Q: What is the target?

A: Ribosomal RNA large subunit methyltransferase H from Bacillota, an enzyme that methylates ribosomal RNA.

Q: Here is the target sequence: MKINLVCVGKIKEKYFTDAVSEYQKRLSRFADFKIIELPEYPPKTQSKADISASLSAEGKKMLSELKGYVVATAIDGEMLSSEELAALINKKFSDGYGEITFLIGGSNGTDPEILKKADKRVSFGRVTYPHQLMRVILAEQIYRAVSILNNLPYHK

And here is the starting minibinder, 83 residues long: SRERRRREREYRRLKRRLARAYANVRNDADFWAAFDVFFQVIYLLVILGGFNKGGDLEAGTPEARAELDRLMEAYVAFERANR

Backbone model:
């Protein structure tokens, strides 16, 4: 089972790096789990045009990483329980997908053209999370979903 | 506002619950339940601290950022203790 986490931006705080690293270690027993960190392209100003150009530049780097079944994180996406996320992962691998890719945008979100290409959009709350924090949240949720699929005693 | 005060009371209550959850981990189910409480604390901090106004940690107030540092350091310590 091959799972990719494609992220825009760098983790700047050690505690975020440490938290994500721990889940990557825990996942390594069950999955080929890769984290792909792509560069940010900060906008020159906060105008809509400069943000759009920034997102387009980031989106171009994401295109080569849209592998297998693609799940984007988006505030307006479907909210899934841990069991539902596990079922989604299991279903897509059973359907013959070779890998699943989860996307986290940078500080200004994700290029709309990338969101159109995603196979599914999911949400972990109706708020904008800092992208570094979202990475920790998603890593834990992926670990929990994979743990469900391997029948680990946990969620009651 | 009334809503902010309600969220602040809930935040304090959830932090006490989190401390208890960290202290009482006996199995994987307890570990994951502690993360659920941690996630609820983080969700309220994102709102109360202003982090939800942007996709970057700089959107939050300095006080909220210091609080986030403390919560994350405790979470990482908890994670390591329960390998």
């Amino acid at each position: 089972m091959k799972i990719n986490l494609v992220c825009v931006g760098k983790i700047k705080e050690k505690y975020f790096t440490d938290a994500v690293s721990e889940y990557q270690k825990r996942l390594s027993r069950f999955a080929d789990f890769k984290i792909i960190e792509l560069p940010e392209y900060p906008p020159k100003t906060q105008s809509k045009a400069d943000i759009s150009a920034s997102l387009s530049a980031e989106g171009k780097k994401m295109l080569s990483e849209l592998k297998g079944y693609v799940v984007a994180t988006a505030i307006d996406g479907e909210m899934l329980s841990s069991e539902e996320l596990a079922a989604l992962i299991n279903k897509k691998f059973s359907d013959g997908y070779g890998e699943i890719t989860f996307l986290i945008g940078g500080s200004n979100g994700t290029d709309p053209e990338i969101l159109k290409k995603a196979d599914k959009r999911v949400s972990f709350g109706r708020v904008t999370y800092p992208h570094q924090l979202m990475r920790v949240i998603l890593a834990e949720q992926i670990y929990r979903a994979v743990s469900i699929l391997n029948n680990l005693p946990y969620h009651k | 506002s009334r809503e902010r005060r309600r969220r602040e009371r809930e935040y304090r209550r959830l932090k006490r619950r989190l401390a208890r959850a960290y202290a009482n981990v006996r199995n994987d189910a307890d570990f994951w339940a502690a993360f659920d409480v941690f996630f609820q604390v983080i969700y309220l901090l994102v709102i109360l601290g202003g982090f939800n106004k942007g996709g970057d940690l700089e959107a939050g107030t300095p006080e909220a950022r210091a609080e986030l540092d403390r919560l994350m350091e405790a979470y990482v310590a908890f994670e390591r203790a329960n390998r």

Where do they meet?

A: All structures and binding outcomes here are computational estimates, and none has been measured. The site is largely helical, with hydrophobic target residues such as Y15, F16, V127 and L133 alongside charged ones such as E22 and R144. The binder covers it with helix 2, helix 3 and the loop between them.

Q: How does binding shift, if at all, with D69K?

A: Predicted binding shifts upward. On binder helix 3, D69 hydrogen-bonds to target Y15 but sits near the negative target E13. Lysine gives up the bond and keeps the packing against Y15, so relief of charge repulsion probably explains the gain. D69K enters the working design.

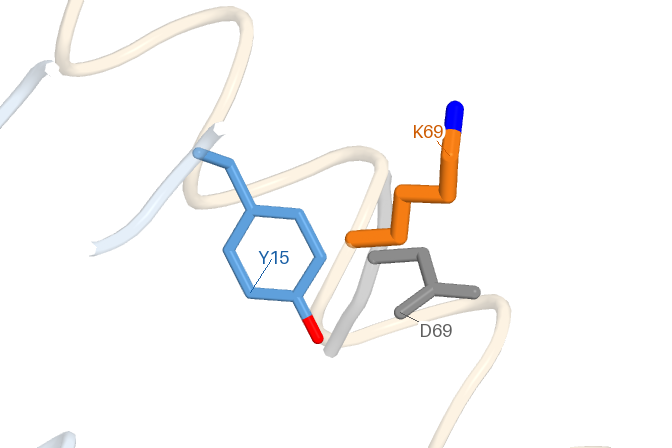
D69K beside target Y15, with the old side chain gray, the new one orange and target residues blue. Only one of the repeated predictions is pictured each time, with dashes for its possible hydrogen bonds; some don't hold up in repeat predictions, and the text doesn't count them.

Q: How does R26Y + Y43G compare with the working design?

A: It falls far short in predicted affinity, with no reliable bound arrangement. The binder's loop residue R26 only grazes target K156, whereas its Y43, on helix 2, rests against target V127. Glycine removes that ring and may destabilize the helix, though neither edit is tested alone.

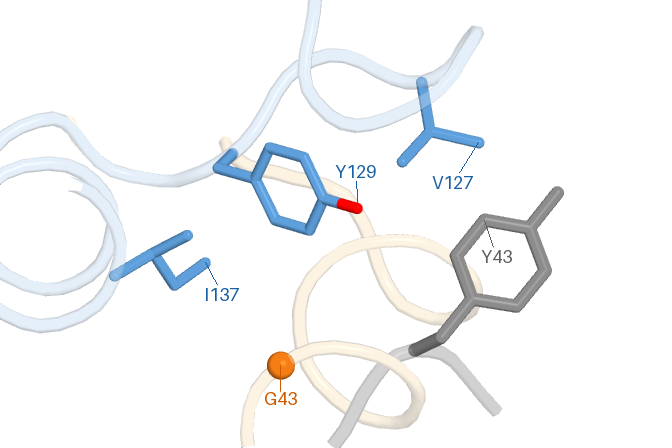
Y43G laid onto the working design's pose, with target V127, Y129 and I137.

Q: Is V46K expected to keep, gain or lose binding?

A: It is likely to lose a great deal. V46, on binder helix 2, lies against target Y129. Lysine also reaches target V127 and T128, bonding to the latter's backbone, but binder I47 and F51 lose their hold on target V127 and P130. A long, charged side chain seems to disrupt this hydrophobic patch.

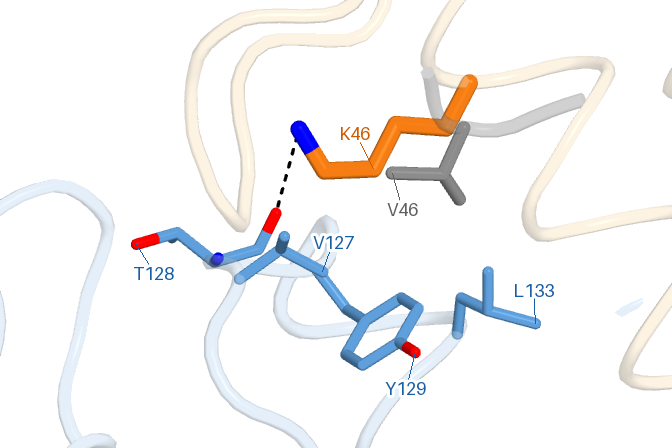
V46K among target V127, T128, Y129 and L133.

Q: How does N27V change binding?

A: It erodes predicted binding. The binder's loop residue N27 contacts target Y154 and H155, while valine finds no steady partner. Packing also rearranges along helix 2, with binder W32 trading target R144 for P153, so asparagine may help seat this end.

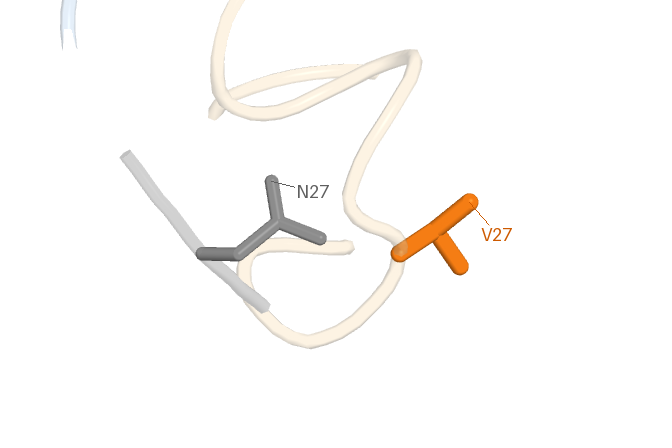
N27V, with the old binder laid onto the new pose and no target residue close enough to draw.

Q: Is complex formation favored or disfavored by L68Y?

A: Strongly disfavored in the prediction, which finds no dependable pose. L68, on binder helix 3, only brushes target F16. A bulky ring with a polar tip may not fit there.

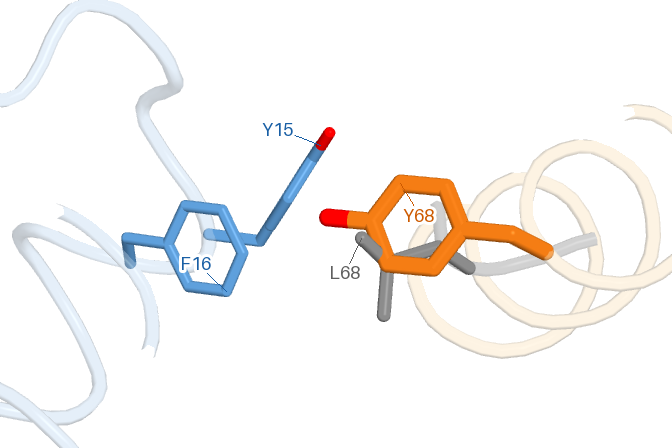
L68Y near target Y15 and F16.

Q: Does binding shift with N82W?

A: No real shift is predicted. N82, late in binder helix 3, has a backbone hydrogen bond with target R26, which tryptophan merely grazes. The ring appears to find nothing useful, and the working design keeps asparagine.

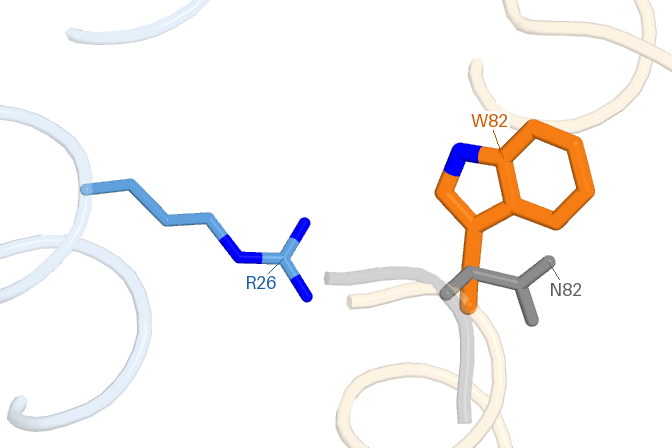
N82W beside target R26.

Q: How does R80Y compare in affinity?

A: Its predicted affinity closely matches the working design's. R80, on binder helix 3, forms salt bridges with target D18 and E22. Tyrosine loses both but still leans on E22, as binder R83 now does too. The bridges seem replaceable, but the edit is not adopted.

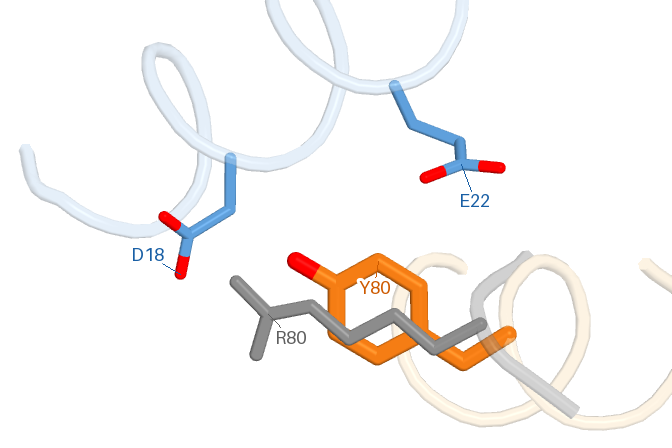
R80Y with target D18 and E22.

Q: Should L68I keep, gain or lose binding?

A: It is likely to keep it. Isoleucine lightly touches target Y15 and L133 as well as F16. Set against tyrosine, this suggests that the position suits an aliphatic side chain of about leucine's size. Leucine stays.

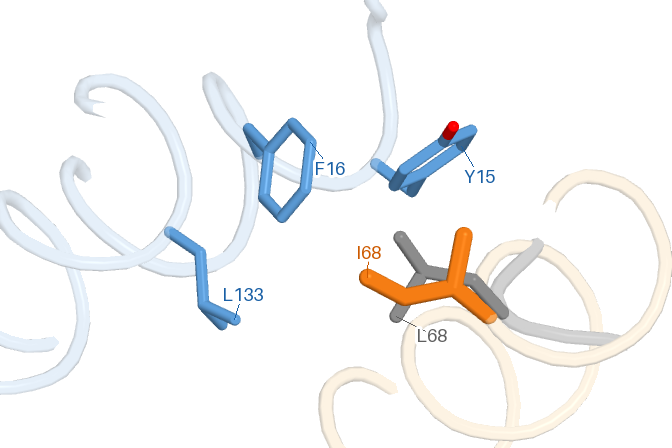
L68I near target Y15, F16 and L133.

Q: What does E79L do to binding?

A: It boosts predicted binding. E79, on binder helix 3, lies against target E22 and Y23 and has a backbone hydrogen bond with target R26. Leucine retains all this and adds target A19. It plausibly packs better while removing a negative charge beside an acidic residue. The working design now carries D69K + E79L.

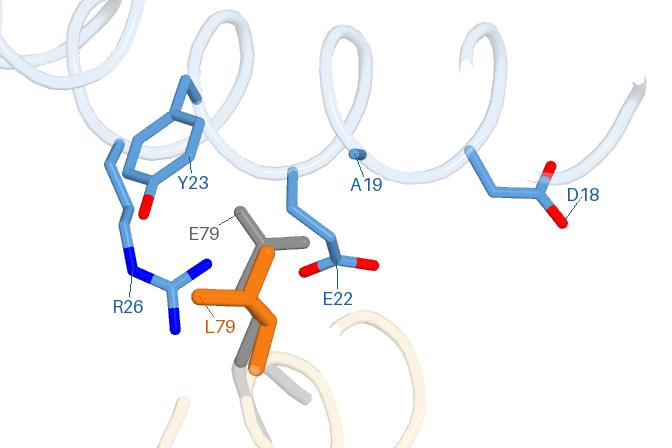
E79L among target D18, A19, E22, Y23 and R26.

Q: Does G55Y + R83L favor or disfavor the complex?

A: Neither, by the prediction. In the binder's loop, Y55 gains packing on target S107, N108, G109 and T128, keeping glycine's backbone bond to target H131 but not to S107. At the binder's tip, L83 trades a salt bridge with target E22 for packing on E22, Y23, R26 and Y143. Backbone bonds lost elsewhere may offset the gains, and the candidate is set aside.

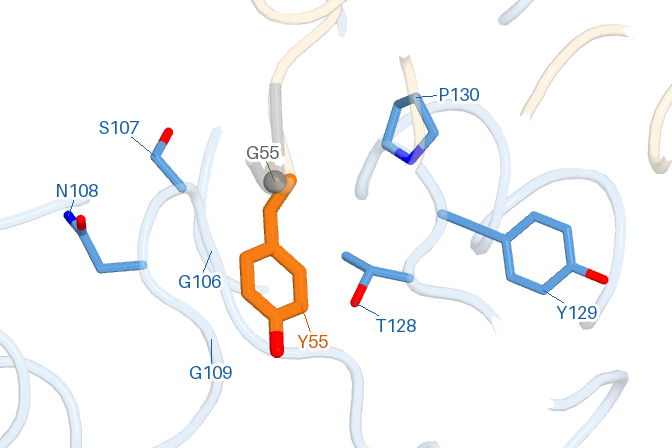
G55Y with target G106 to G109 and T128 to P130.

Q: Which way, if any, does A29G + F51V move binding?

A: Downward, as modelled. The binder's loop residue F51 rests on target P130, which valine hardly reaches. Binder position 29 has no steady contact before or after, though glycine could loosen helix 2. Either edit may be responsible.

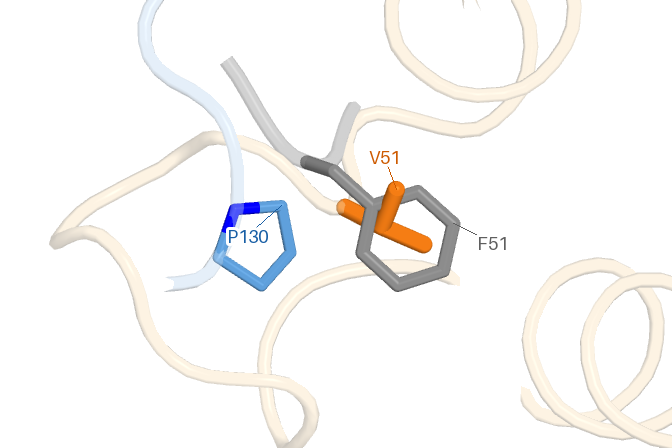
F51V beside target P130.

Q: How does M72V measure up to the working design?

A: The two are about level in predicted affinity. M72, on binder helix 3, contacts target Y15, F16 and V136. Valine loses V136, but binder L68 settles against target F16, perhaps compensating. Methionine is retained.

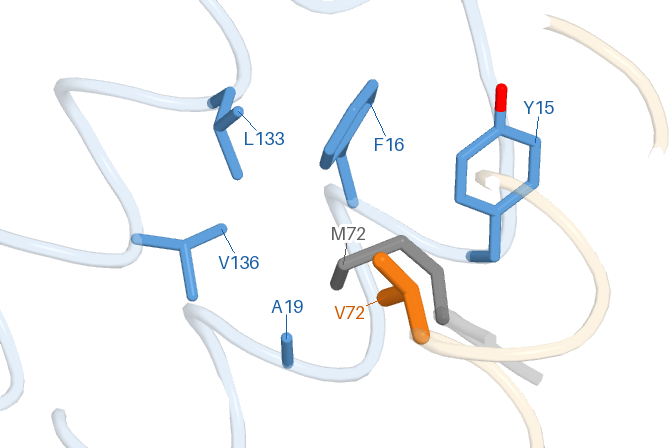
M72V among target Y15, F16, A19, L133 and V136.

Q: Is binding kept, gained or lost with D28F?

A: It is expected to be kept. D28, at the start of binder helix 2, skims target P153 and Y154. Phenylalanine makes firmer contact with P153, but this apparently counts for little, and the edit is left out.

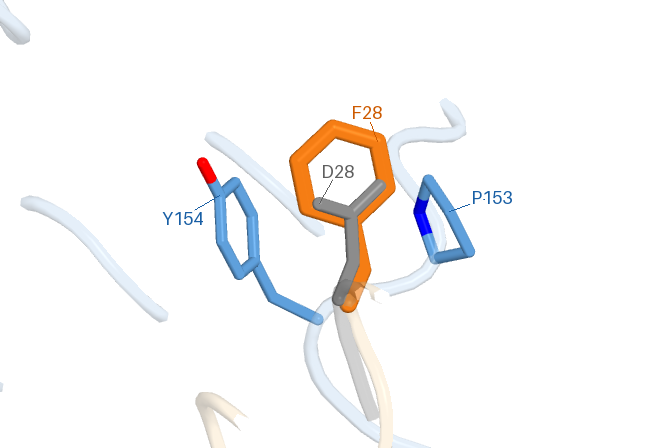
D28F near target P153 and Y154.

Q: What is the effect of F31M + F35V?

A: It strengthens predicted binding. On binder helix 2, F31 only brushes target R26 and methionine has no steady contact, while V35 touches target E140 just as F35 does. Binder F39 exchanges target Y129 for E140, and binder W32 and N82 lose backbone bonds. These contacts don't clearly explain the gain, and neither edit can be credited alone. Both join the working design.

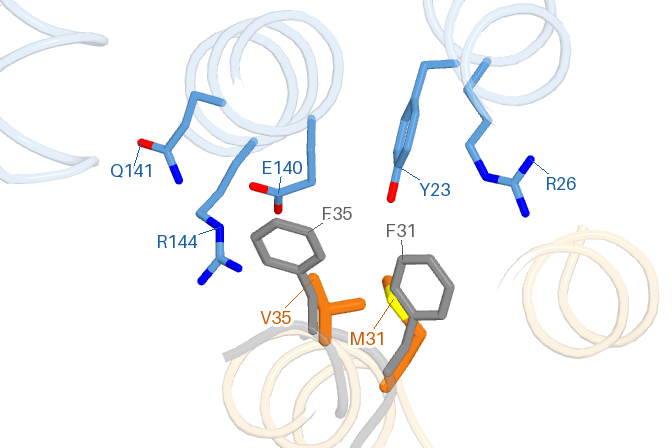
F31M + F35V with target Y23, R26, E140, Q141 and R144.

Q: Is the complex favored or disfavored by D56S + M72Y?

A: It is predicted to be disfavored. Binder Y72 adds target A19 and L133 to methionine's contacts, while S56, in the binder's loop, loses aspartate's faint contacts with target H131 and Q132. Tyrosine might crowd its site, but this candidate cannot separate the two effects.

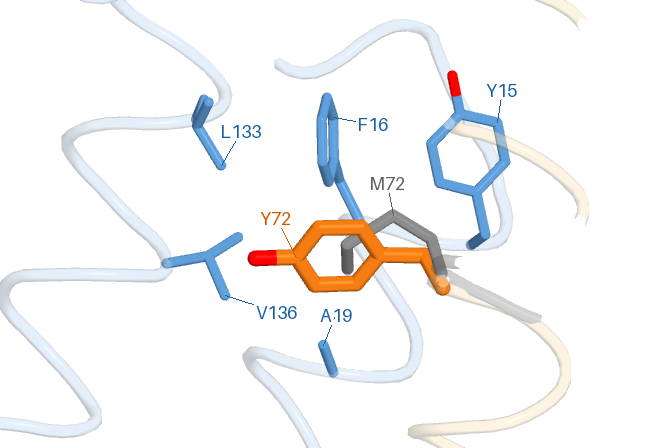
M72Y among target Y15, F16, A19, L133 and V136.

Q: How does binding shift with D56N?

A: Predicted binding stays about the same, so aspartate remains. Asparagine still grazes target S107 and P130 and, like serine, lets go of H131 and Q132. Those contacts therefore seem dispensable, which casts suspicion on M72Y in the previous candidate without proving it.

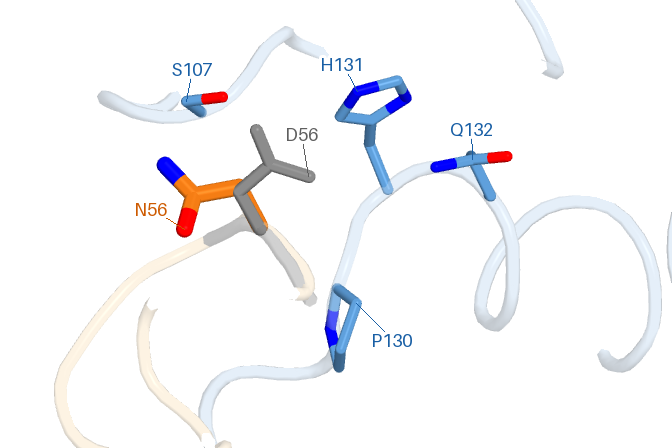
D56N near target S107, P130, H131 and Q132.

Q: Which design is best overall?

A: The one carrying F31M + F35V + D69K + E79L. Its predicted binding is far better than the starting design's, and its interface is modelled with confidence.

Its sequence is: SRERRRREREYRRLKRRLARAYANVRNDADMWAAVDVFFQVIYLLVILGGFNKGGDLEAGTPEARAELKRLMEAYVAFLRANR

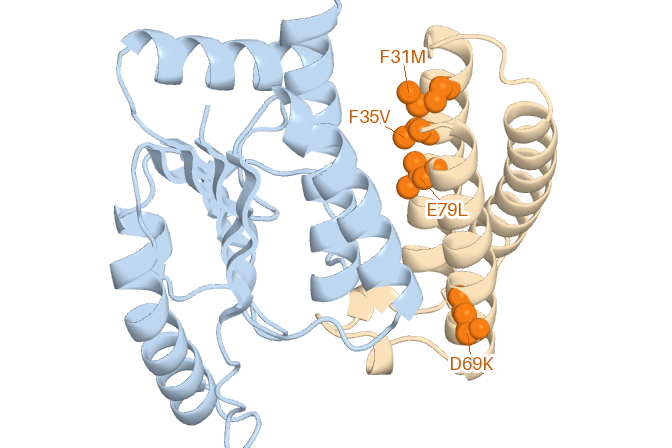
The whole final complex, with the target pale blue, the binder pale orange and side chains that differ from the start as orange spheres.

Q: What does this target want from a binder?

A: The predictions favor a mostly hydrophobic helix 2. Binder W32 lies on target Y143 and R144, F39 on target I137 and E140, I42 on target L133, Y43 and I47 on target V127, and V46 on target Y129. Binder D36 adds a salt bridge to target R144, and methionine and valine together are preferred to phenylalanines at binder positions 31 and 35. In the binder's loop, the nonpolar F51 and L57 cover target P130, while G55 bonds to the backbone of target S107 and H131.

On helix 3, they favor replacing acids that face the target's acids, with lysine at 69 and leucine at 79. Binder Y75 hydrogen-bonds to target Y23, and moderate nonpolar side chains suit binder positions 68 and 72, near target F16.

They argue against lysine at binder position 46, tyrosine at 68 and valine at 27. Less certainly, because these edits come paired with others, they also discourage removing the rings at 43 and 51 or adding one at 72.